Interviewer: The target is a CRM domain-containing protein from Bacillales: MLTATQKRFLRKEAHNIQPIFQVGKGSVSPNLIIQVKEALEARELIKISILQNCEEDKQTVAEKISSRTGADIVQVIGRTIILYKTSVNKQQIKLP

The starting antibody Fv, numbered sequentially along each chain, is: VH: DVKLQESGGGLVQPGGSLKLSCAASGFTFSSGQMSWVRQTPEKRLEWVAYITLYGGTTYYPDTVKGRFTISRDNAKNTLYLQMNSLKEDTAMYYCARYNNTGGDFYYMDVWGAGTTVTVSS VL: DIQMTQSPSSLSASLGGKVTITCKASQDIDKYLAWYQHKPGKGPRLLIHYDNKRAPGIPSRFSGSGSGRDYSFSISNLEPEDIATYYCLQLDFLNTFGGGTKLEIK

The two are predicted to dock like this:
Amino acid sequence: MLTATQKRFLRKEAHNIQPIFQVGKGSVSPNLIIQVKEALEARELIKISILQNCEEDKQTVAEKISSRTGADIVQVIGRTIILYKTSVNKQQIKLP
Amino acid sequence: DVKLQESGGGLVQPGGSLKLSCAASGFTFSSGQMSWVRQTPEKRLEWVAYITLYGGTTYYPDTVKGRFTISRDNAKNTLYLQMNSLKEDTAMYYCARYNNTGGDFYYMDVWGAGTTVTVSS
Amino acid sequence: DIQMTQSPSSLSASLGGKVTITCKASQDIDKYLAWYQHKPGKGPRLLIHYDNKRAPGIPSRFSGSGSGRDYSFSISNLEPEDIATYYCLQLDFLNTFGGGTKLEIK
């Protein structure tokens, strides 16, 4: 399980990462989930922004993405979701 | 081949605690999310806990939130459910593995045979 | 929470016949729905996922369809092994099972 120290480390690592996906009016789509899974495998730590026209609240959006991808929610802050999932094939981030 | 086996069920008094285990074999345990699901005496199925591949994120329904804790030890291929402050929790408890290999789909595809928890004065 | 209303609660049908079970969600679940078979002494068995996709090894006489809030599950050419209780499960947000349908075969 991710520890409090590991979550703090991941939040720090994510500070300068730019969002690579946007969640808009259609909320969490099947195509978004496929892309998020691929991005997590490639990068392990990603940031998703929630557009102002998104119908669902940010916690619901984060929980849907987390549950469907298996990724851990590192942080939900402002209009941003930070997700982590260790890569099966190419582990890059070493957790403390 | 692919197998999940629950254990740790039994008789417990109201307000008591119990820890369930689920042993996994025949597949890569760390490759999938896991859940606990219970069948009530009324034959209703109720999901009670969810955990991500490495345990960093967990979800619970309001009925058990704050009382139940799901955890996993991937080195031991074992899933756990710590149940505290037991009350209307009599049920058959199942562990289940999620299959998350097909694009955006996920579903609980492998289940154990269950372990019974009875909460009785 | 998303509520699931499953109908009917019980069915009786003849061998070789066809039955249909429905589930209605309290909100749009975008086809994130699965169907399970449950027999005493065993864990539930996945039959259908994502509305209409059969799990591996499940024969084509099991089928699902639907969209939005409304979903149906059918078993054709009923066999004695189909005596069981059937449940829908929504997986759009968290997990909610329908109330179940007990199937008996005369």
């Amino acid at each position: 399980m991710l520890t409090a120290t590991q979550k703090r480390f991941l939040r720090k690592e994510a500070h300068n990462i730019q969002p690579i996906f946007q969640v808009g009016k259609g909320s969490v789509s099947p195509n978004l989930i496929i892309q998020v899974k691929e991005a997590l495998e490639a990068r392990e730590l990603i940031k998703i922004s929630i557009l102002q026209n998104c119908e669902e609240d940010k916690q619901t959006v984060a929980e849907k993405i987390s549950s469907r991808t298996g990724a851990d929610i590192v942080q939900v802050i402002g209009r941003t979701i930070i997700l982590y999932k260790t890569s099966v094939n190419k582990q890059q981030i070493k957790l403390p | 081949d692919v197998k999940l086996q629950e254990s740790g069920g039994g008789l417990v008094q109201p307000g008591g605690s119990l820890k369930l285990s689920c042993a996994a074999s025949g597949f890569t345990f760390s490759s999938g999310q896991m859940s606990w699901v219970r069948q009530t005496p009324e034959k209703r199925l109720e999901w009670v806990a969810y955990i991500t591949l490495y345990g960093g994120t967990t979800y619970y329904p309001d009925t058990v939130k704050g009382r139940f804790t799901i955890s996993r030890d991937n080195a031991k291929n074992t899933l756990y459910l710590q149940m505290n402050s037991l009350k209307e929790d009599t049920a058959m408890y199942y562990c289940a593995r999620y299959n998350n290999t097909g694009g955006d789909f996920y579903y609980m595809d492998v289940w154990g045979a269950g372990t019974t928890v009875t909460v009785s004065s | 929470d998303i509520q699931m209303t499953q109908s009917p609660s019980s069915l009786s049908a003849s061998l070789g016949g066809k039955v249909t079970i429905t589930c209605k969600a309290s909100q749009d679940i975008d086809k994130y729905l699965a169907w399970y078979q449950h027999k005493p002494g065993k864990g539930p068995r996945l039959l259908i996922h994502y509305d209409n996709k059969r799990a591996p090894g499940i024969p084509s006489r099991f089928s699902g369809s639907g969209s939005g809030r409304d979903y149906s599950f059918s078993i054709s050419n009923l066999e004695p092994e189909d005596i069981a209780t059937y449940y829908c499960l929504q997986l759009d947000f968290l997990n909610t099972f329908g109330g179940g349908t007990k199937l008996e075969i005369k």

Designer: Every structure and outcome here comes from a prediction model, and none from a binding measurement.

Interviewer: The first step is heavy-chain Y106S, in CDR-H3, where the tyrosine rests against target Ser67 and Arg68. Is it an upgrade over the starting design for binding?

Designer: No, it's predicted to be a large downgrade. The model finds no reliable placement for the antibody, probably because serine is too small to cover that stretch of helix. The starting design remains our template, the best so far, on which each mutation is made.

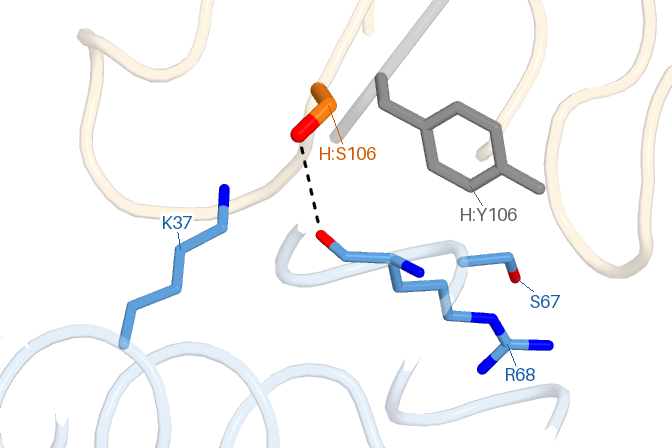
Heavy-chain Y106S, with the old side chain in gray, the new one in orange, and target Lys37, Ser67 and Arg68 in blue. Dashes in these pictures mark polar contacts in a single prediction; the description keeps to bonds found in a majority of the models.

Interviewer: Light-chain Leu94, in CDR-L3, has no consistent contact with the target. With L94F, does the binder become less sticky?

Designer: No, it's predicted to be about equally sticky, so the template keeps leucine. Phenylalanine only grazes target Glu63, and a nonpolar ring presumably has little to offer a carboxylate.

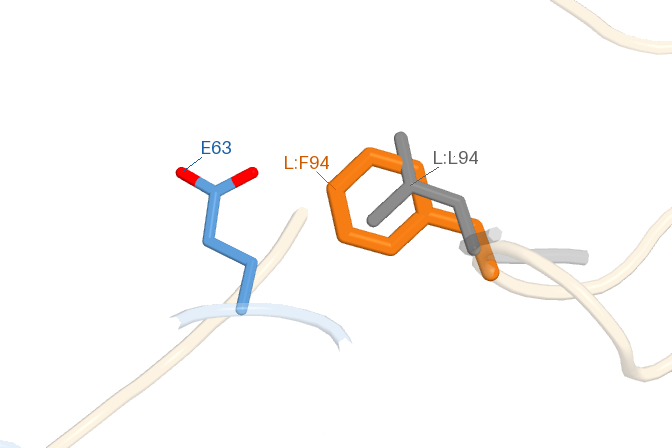
Light-chain L94F beside target Glu63.

Interviewer: Heavy-chain Thr52, in CDR-H2, sits against target Gly70 and hydrogen-bonds to Asp72. Would T52G disrupt binding?

Designer: Yes, predicted binding is severely disrupted, and no dependable complex emerges. Glycine removes the hydroxyl and the packing surface while making the loop more flexible, and any of these could contribute.

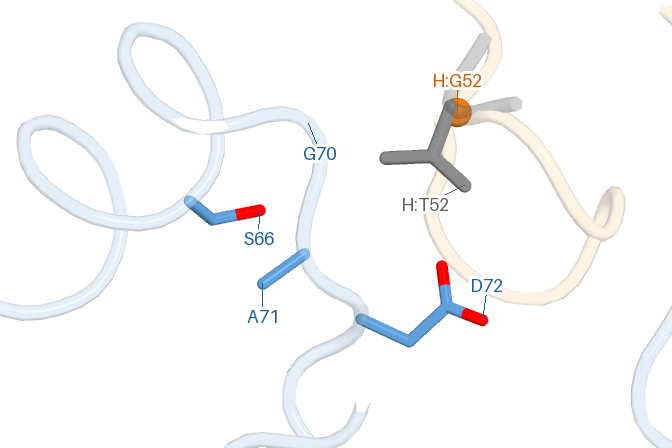
Heavy-chain T52G laid onto the template's pose, with target Ser66, Gly70, Ala71 and Asp72.

Interviewer: In CDR-H1, heavy-chain Gln33 hydrogen-bonds to the backbone of target Ser67 and touches Gly70. Gain, loss or no change from Q33H?

Designer: A large predicted loss, with the docking left uncertain. Histidine can form hydrogen bonds too, but its rigid ring probably cannot put a donor where glutamine's flexible amide does.

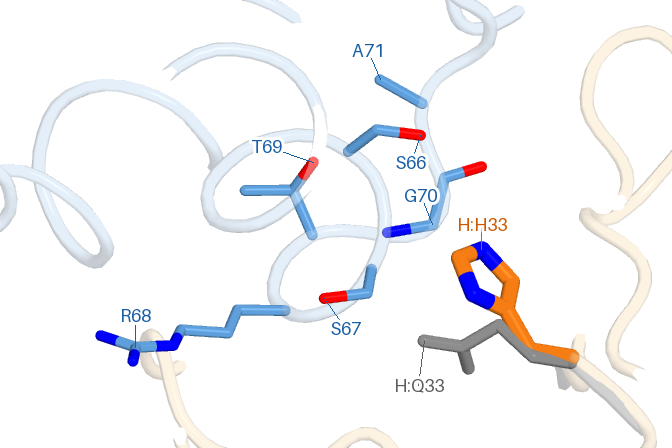
Heavy-chain Q33H laid onto the template's pose, with target Ser66 through Ala71.

Interviewer: Heavy-chain Tyr54, in CDR-H2, makes a backbone-to-backbone hydrogen bond with target Met1 and leans on Thr86. True or false: relative to the template, Y54F would favor binding.

Designer: False; predicted binding is essentially unaffected, and tyrosine stays. The antibody adopts a different pose, in which phenylalanine has no lasting target contact. The contacts don't explain why that arrangement fares about as well.

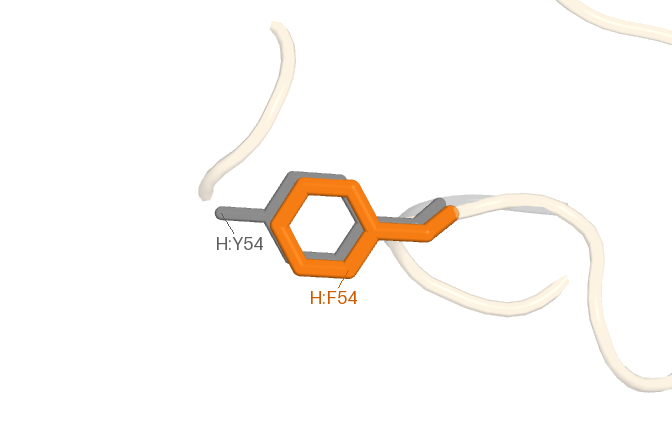
Heavy-chain Y54F, with the old binder laid onto the new pose and no target residue close enough to draw.

Interviewer: Heavy-chain Asn100, in CDR-H3, hydrogen-bonds to target Lys37 through both backbone and side chain, and also to the backbone of target Arg68 and Thr69. Is N100V worth pursuing for binding?

Designer: No, it's expected to bind far worse, and the model cannot settle on a pose. Valine's side chain forms no hydrogen bonds, so it likely dismantles most of that network.

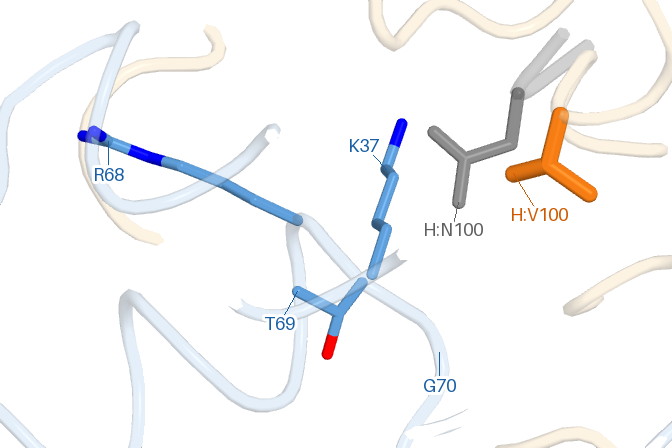
Heavy-chain N100V laid onto the template's pose, with target Lys37, Arg68, Thr69 and Gly70.

Interviewer: Back to heavy-chain Tyr106, which lies against target Ser67 and Arg68. Is Y106K an upgrade over the template?

Designer: No, it's a steep downgrade in predicted binding, again without a trustworthy pose. Lysine would bring a positive charge near target Lys37 and Arg68, but since neutral serine also fares badly, the simpler inference is that the broad ring matters.

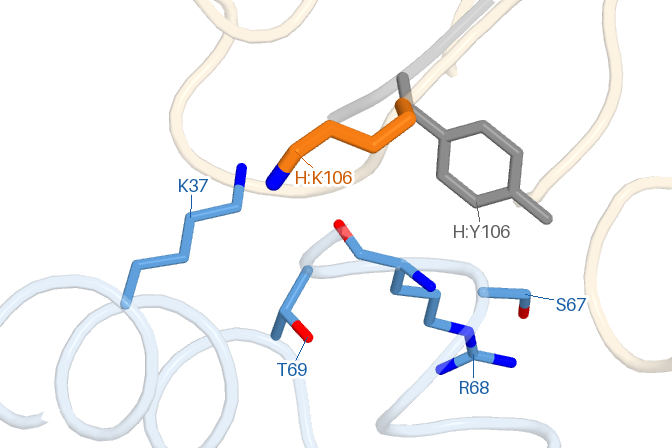
Heavy-chain Y106K laid onto the template's pose, with target Lys37, Ser67, Arg68 and Thr69.

Interviewer: Light-chain Leu94 still has no steady partner on the target. With L94R, does the binder become less sticky?

Designer: No, it's predicted to become stickier. Arginine lies along target Glu63 and forms a salt bridge with it. Phenylalanine made no real difference here, so the complementary charge is the likely cause. Meanwhile, heavy-chain Tyr50 gains a hydrogen bond to the backbone of target Ser66, and heavy-chain Tyr59 loses its bond to that serine. L94R joins the template.

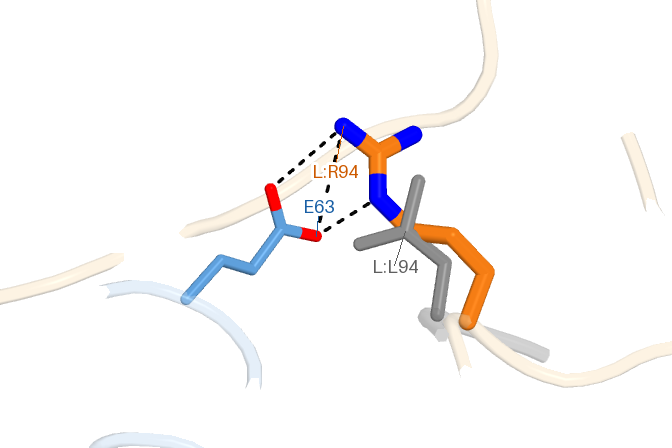
Light-chain L94R beside target Glu63.

Interviewer: In this template, heavy-chain Leu53 in CDR-H2 contacts target Gly70 and Lys85. Would L53P disrupt binding?

Designer: No, it greatly enhances predicted binding and is carried forward. Proline keeps only the Gly70 contact. Heavy-chain Asp104 gains packing against target Ile33, while heavy-chain Tyr50 loses its new hydrogen bond and heavy-chain Thr52 comes away from target Gly70. These exchanges hardly explain so large a gain. Proline restricts the backbone, so it may hold the loop in a shape that suits the target.

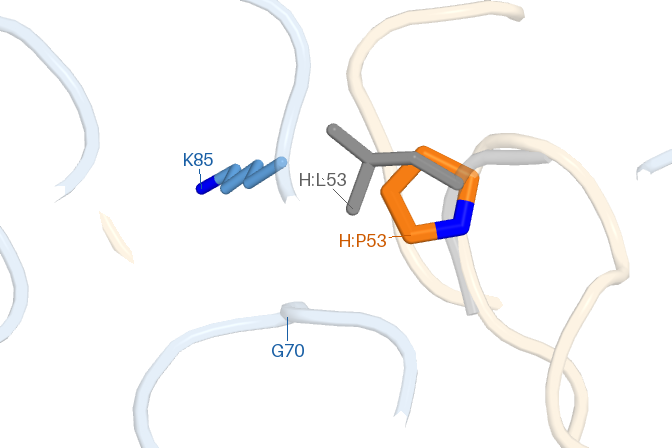
Heavy-chain L53P with target Gly70 and Lys85.

Interviewer: In the same loop, heavy-chain Gly55 just brushes target Met1, Leu2 and Asp72. Gain, loss or no change from G55S?

Designer: A heavy loss in computed binding, with no convincing pose. The slight contacts don't account for that. The turn may need backbone angles that glycine adopts most easily, or it may lack room for a side chain.

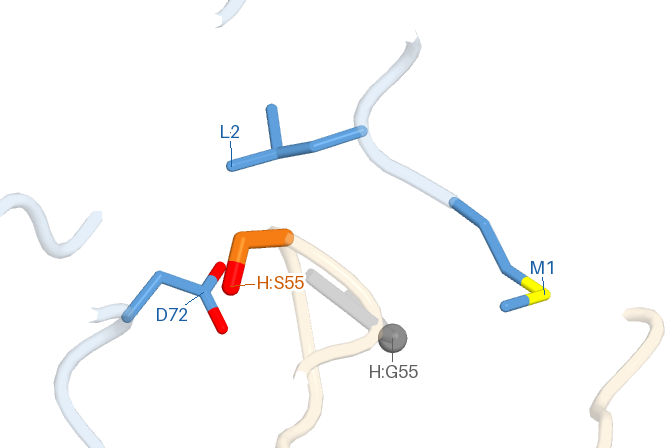
Heavy-chain G55S laid onto the template's pose, with target Met1, Leu2 and Asp72.

Interviewer: Light-chain Tyr32, in CDR-L1, rests on target Arg68. True or false: relative to the template, Y32E would favor binding.

Designer: False; it's predicted to strongly disfavor binding. Glutamate does form a salt bridge with Arg68. However, light-chain Asp92 loses its salt bridge to target Lys64 and its backbone hydrogen bond to target Arg68, and heavy-chain Asp104 loses contact with target Ile34. The new acid may compete with Asp92 for the arginine, upsetting more than it adds.

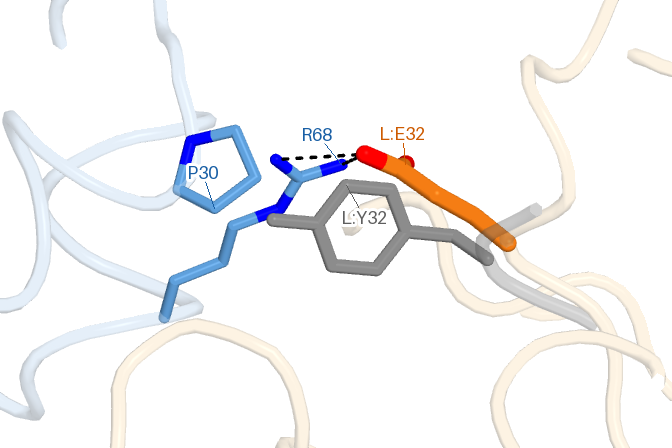
Light-chain Y32E with target Pro30 and Arg68.

Interviewer: Heavy-chain Tyr54 now pairs its backbone with those of target Met1 and Leu2, and still touches Thr86. On this template, is Y54F worth pursuing?

Designer: Not for binding; the prediction is about unchanged, so tyrosine stays. Phenylalanine skims target Met1, Leu2 and Asp72, and heavy-chain Asn100 loses its backbone bond to target Lys37. Similar outcomes on two templates suggest that the tyrosine's hydroxyl is dispensable.

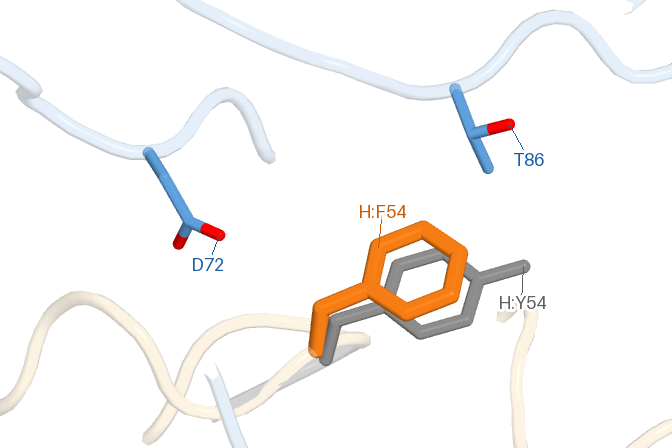
Heavy-chain Y54F with target Asp72 and Thr86.

Interviewer: The next step returns to heavy-chain Gly55 and its faint contact with target Met1, Leu2 and Asp72. Is G55M an upgrade for binding?

Designer: No, it's a major predicted downgrade. The antibody docks differently, with methionine against target Glu38 and Glu41 and its backbone hydrogen-bonded to Glu38. As with serine, the original arrangement seems unable to accommodate a side chain.

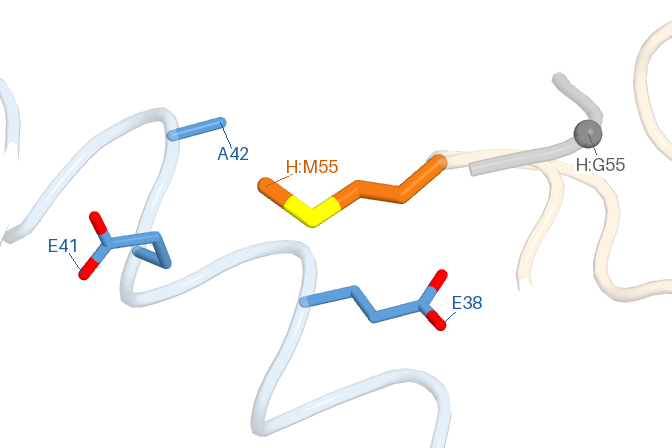
Heavy-chain G55M, with the old binder laid onto the new pose, near target Glu38, Glu41 and Ala42.

Interviewer: Heavy-chain Thr57, in CDR-H2, hydrogen-bonds to target Asp72 through both backbone and side chain, and to the backbone of target Ile73. With T57R, does the binder become less sticky?

Designer: No, it's modelled as about equally sticky. Arginine gives up those bonds and lies against Ile73. Heavy-chain Gly56 loses its bond to target Lys7, and heavy-chain Asn100 loses bonds to target Lys37 and Arg68. In return, heavy-chain Tyr54 gains packing against target Leu2 and Tyr84 and a backbone bond to Asp72. The changes appear to cancel, and the template keeps threonine.

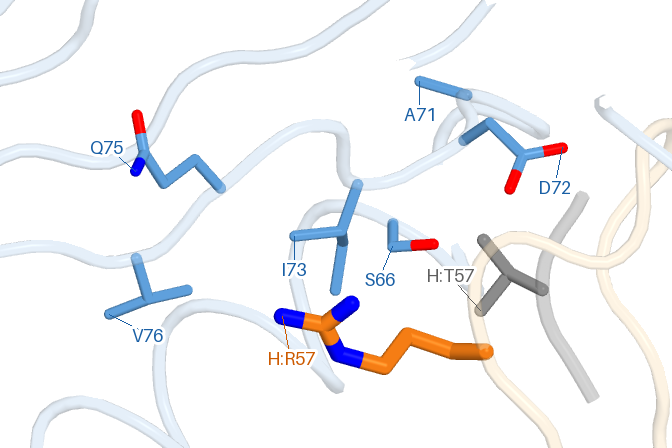
Heavy-chain T57R with target Ser66, Ala71, Asp72, Ile73, Gln75 and Val76.

Interviewer: Heavy-chain Gln33 still bonds to the backbone of target Ser67 and touches Gly70. Would Q33F disrupt binding?

Designer: Yes, modelled binding is badly disrupted. The antibody shifts to another pose, where phenylalanine meets target Asn31, Ile34 and Gln35. Together with the histidine result, this suggests that the original site needs a slender hydrogen-bond donor and takes rings poorly.

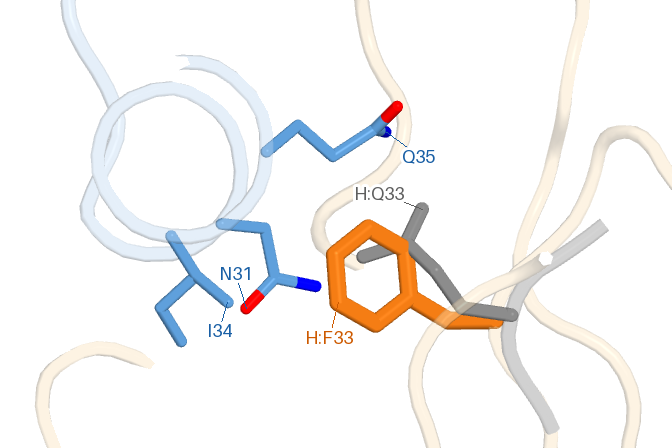
Heavy-chain Q33F, with the old binder laid onto the new pose, near target Asn31, Ile34 and Gln35.

Interviewer: Heavy-chain Thr52 now has just its hydrogen bond to target Asp72. Gain, loss or no change from T52E?

Designer: A large predicted loss, leaving no reliable pose. Glutamate would replace a hydrogen-bond donor with a longer, negative side chain beside the aspartate. Since glycine also fares badly, a compact hydroxyl-bearing residue is probably what fits.

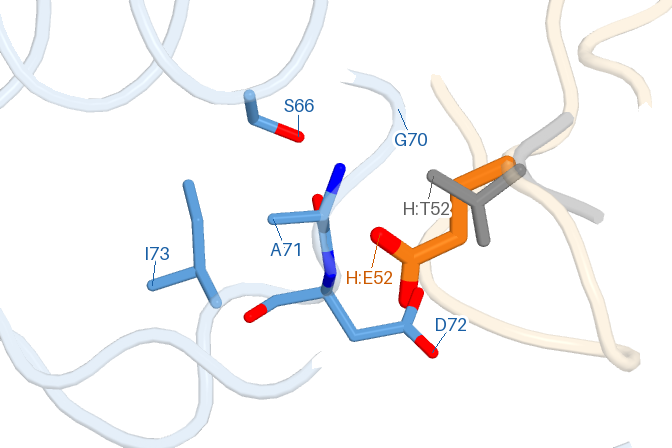
Heavy-chain T52E laid onto the template's pose, with target Ser66 and Gly70 through Ile73.

Interviewer: Take heavy-chain Gly55 again, lightly touching target Met1, Leu2 and Asp72. True or false: relative to the template, G55W would favor binding.

Designer: False; it's expected to disfavor binding, though less severely than serine or methionine. In a different pose, tryptophan lies across target Glu38, Ala39, Ala42 and Arg43. Losing glycine likely spoils the original fit again, with the large ring perhaps recovering something elsewhere.

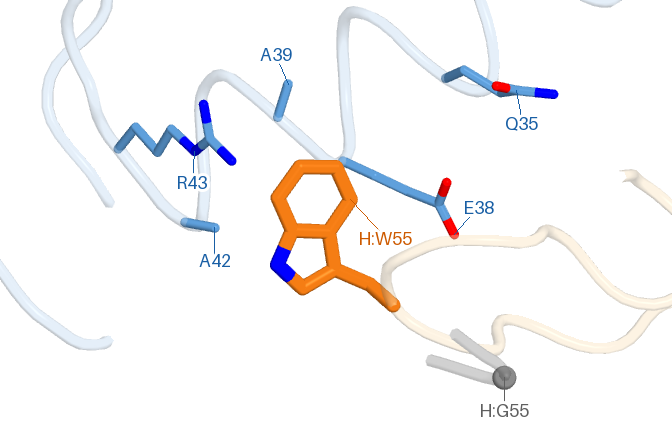
Heavy-chain G55W, with the old binder laid onto the new pose, near target Gln35, Glu38, Ala39, Ala42 and Arg43.

Interviewer: Light-chain Tyr32 still sits against target Arg68. Is Y32R worth pursuing for binding?

Designer: Yes, it's predicted to bind better, and it enters the template. The new arginine packs against Arg68 despite their like charges, while heavy-chain Asp104 loses contact with target Ile34. The contacts don't readily explain the gain. Arginines can stack their flat guanidinium groups, so this one may preserve tyrosine-like packing that glutamate cannot supply.

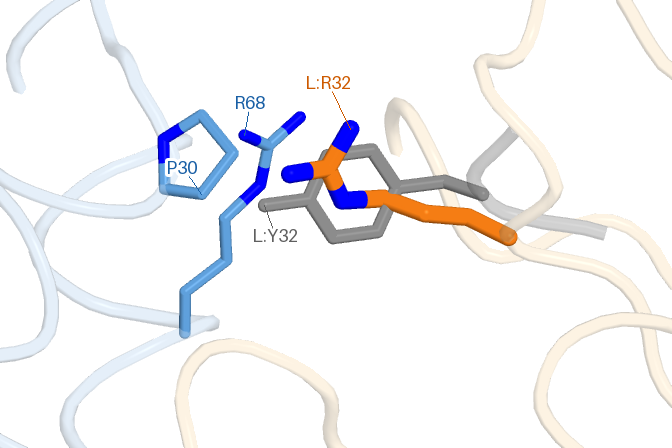
Light-chain Y32R with target Pro30 and Arg68.

Interviewer: Which design is best overall?

Designer: The one combining heavy-chain L53P with light-chain L94R and Y32R. It is predicted to bind far better than the start, and its interface is modelled with confidence. Its sequence is: VH: DVKLQESGGGLVQPGGSLKLSCAASGFTFSSGQMSWVRQTPEKRLEWVAYITPYGGTTYYPDTVKGRFTISRDNAKNTLYLQMNSLKEDTAMYYCARYNNTGGDFYYMDVWGAGTTVTVSS VL: DIQMTQSPSSLSASLGGKVTITCKASQDIDKRLAWYQHKPGKGPRLLIHYDNKRAPGIPSRFSGSGSGRDYSFSISNLEPEDIATYYCLQLDFRNTFGGGTKLEIK

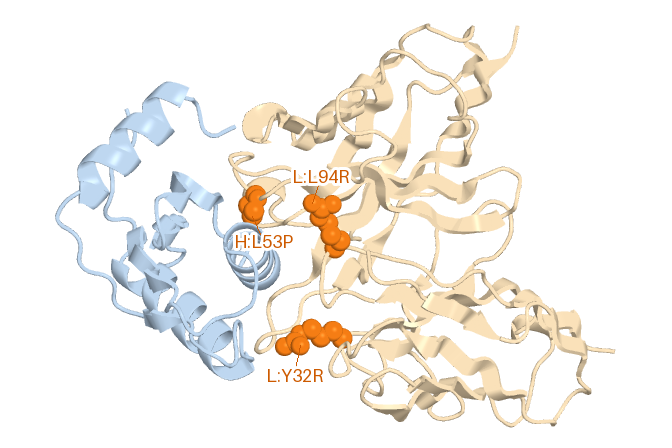
The whole final complex, with the target in pale blue, the binder in pale orange and the side chains that differ from the start as orange spheres.

Interviewer: So what does this target want from a binder?

Designer: The predictions favor closely fitted polar contacts around target Ser67 to Asp72, where a helix ends and a strand begins. On the heavy chain, that means the amides of Gln33 and Asn100 bonding to target backbone, the hydroxyl of Thr52 meeting target Asp72, and the ring of Tyr106 covering target Ser67 and Arg68. The shape of CDR-H2 also seems to matter, with proline favored at heavy-chain 53 and glycine at 55. Heavy-chain 54 tolerates phenylalanine and 57 tolerates arginine, without benefit.

On the light chain, they favor arginine at 94 to pair with target Glu63, and arginine ahead of tyrosine at 32 to lie against target Arg68. Light-chain Asp92 and Phe93 also hold that helix, though neither is varied here.

They disfavor rings at heavy-chain 33, a nonpolar replacement at heavy-chain 100, losing the ring at heavy-chain 106, and every side chain tried at heavy-chain 55. They also argue against glycine or glutamate at heavy-chain 52, and against glutamate at light-chain 32, where a new salt bridge comes with the loss of existing contacts.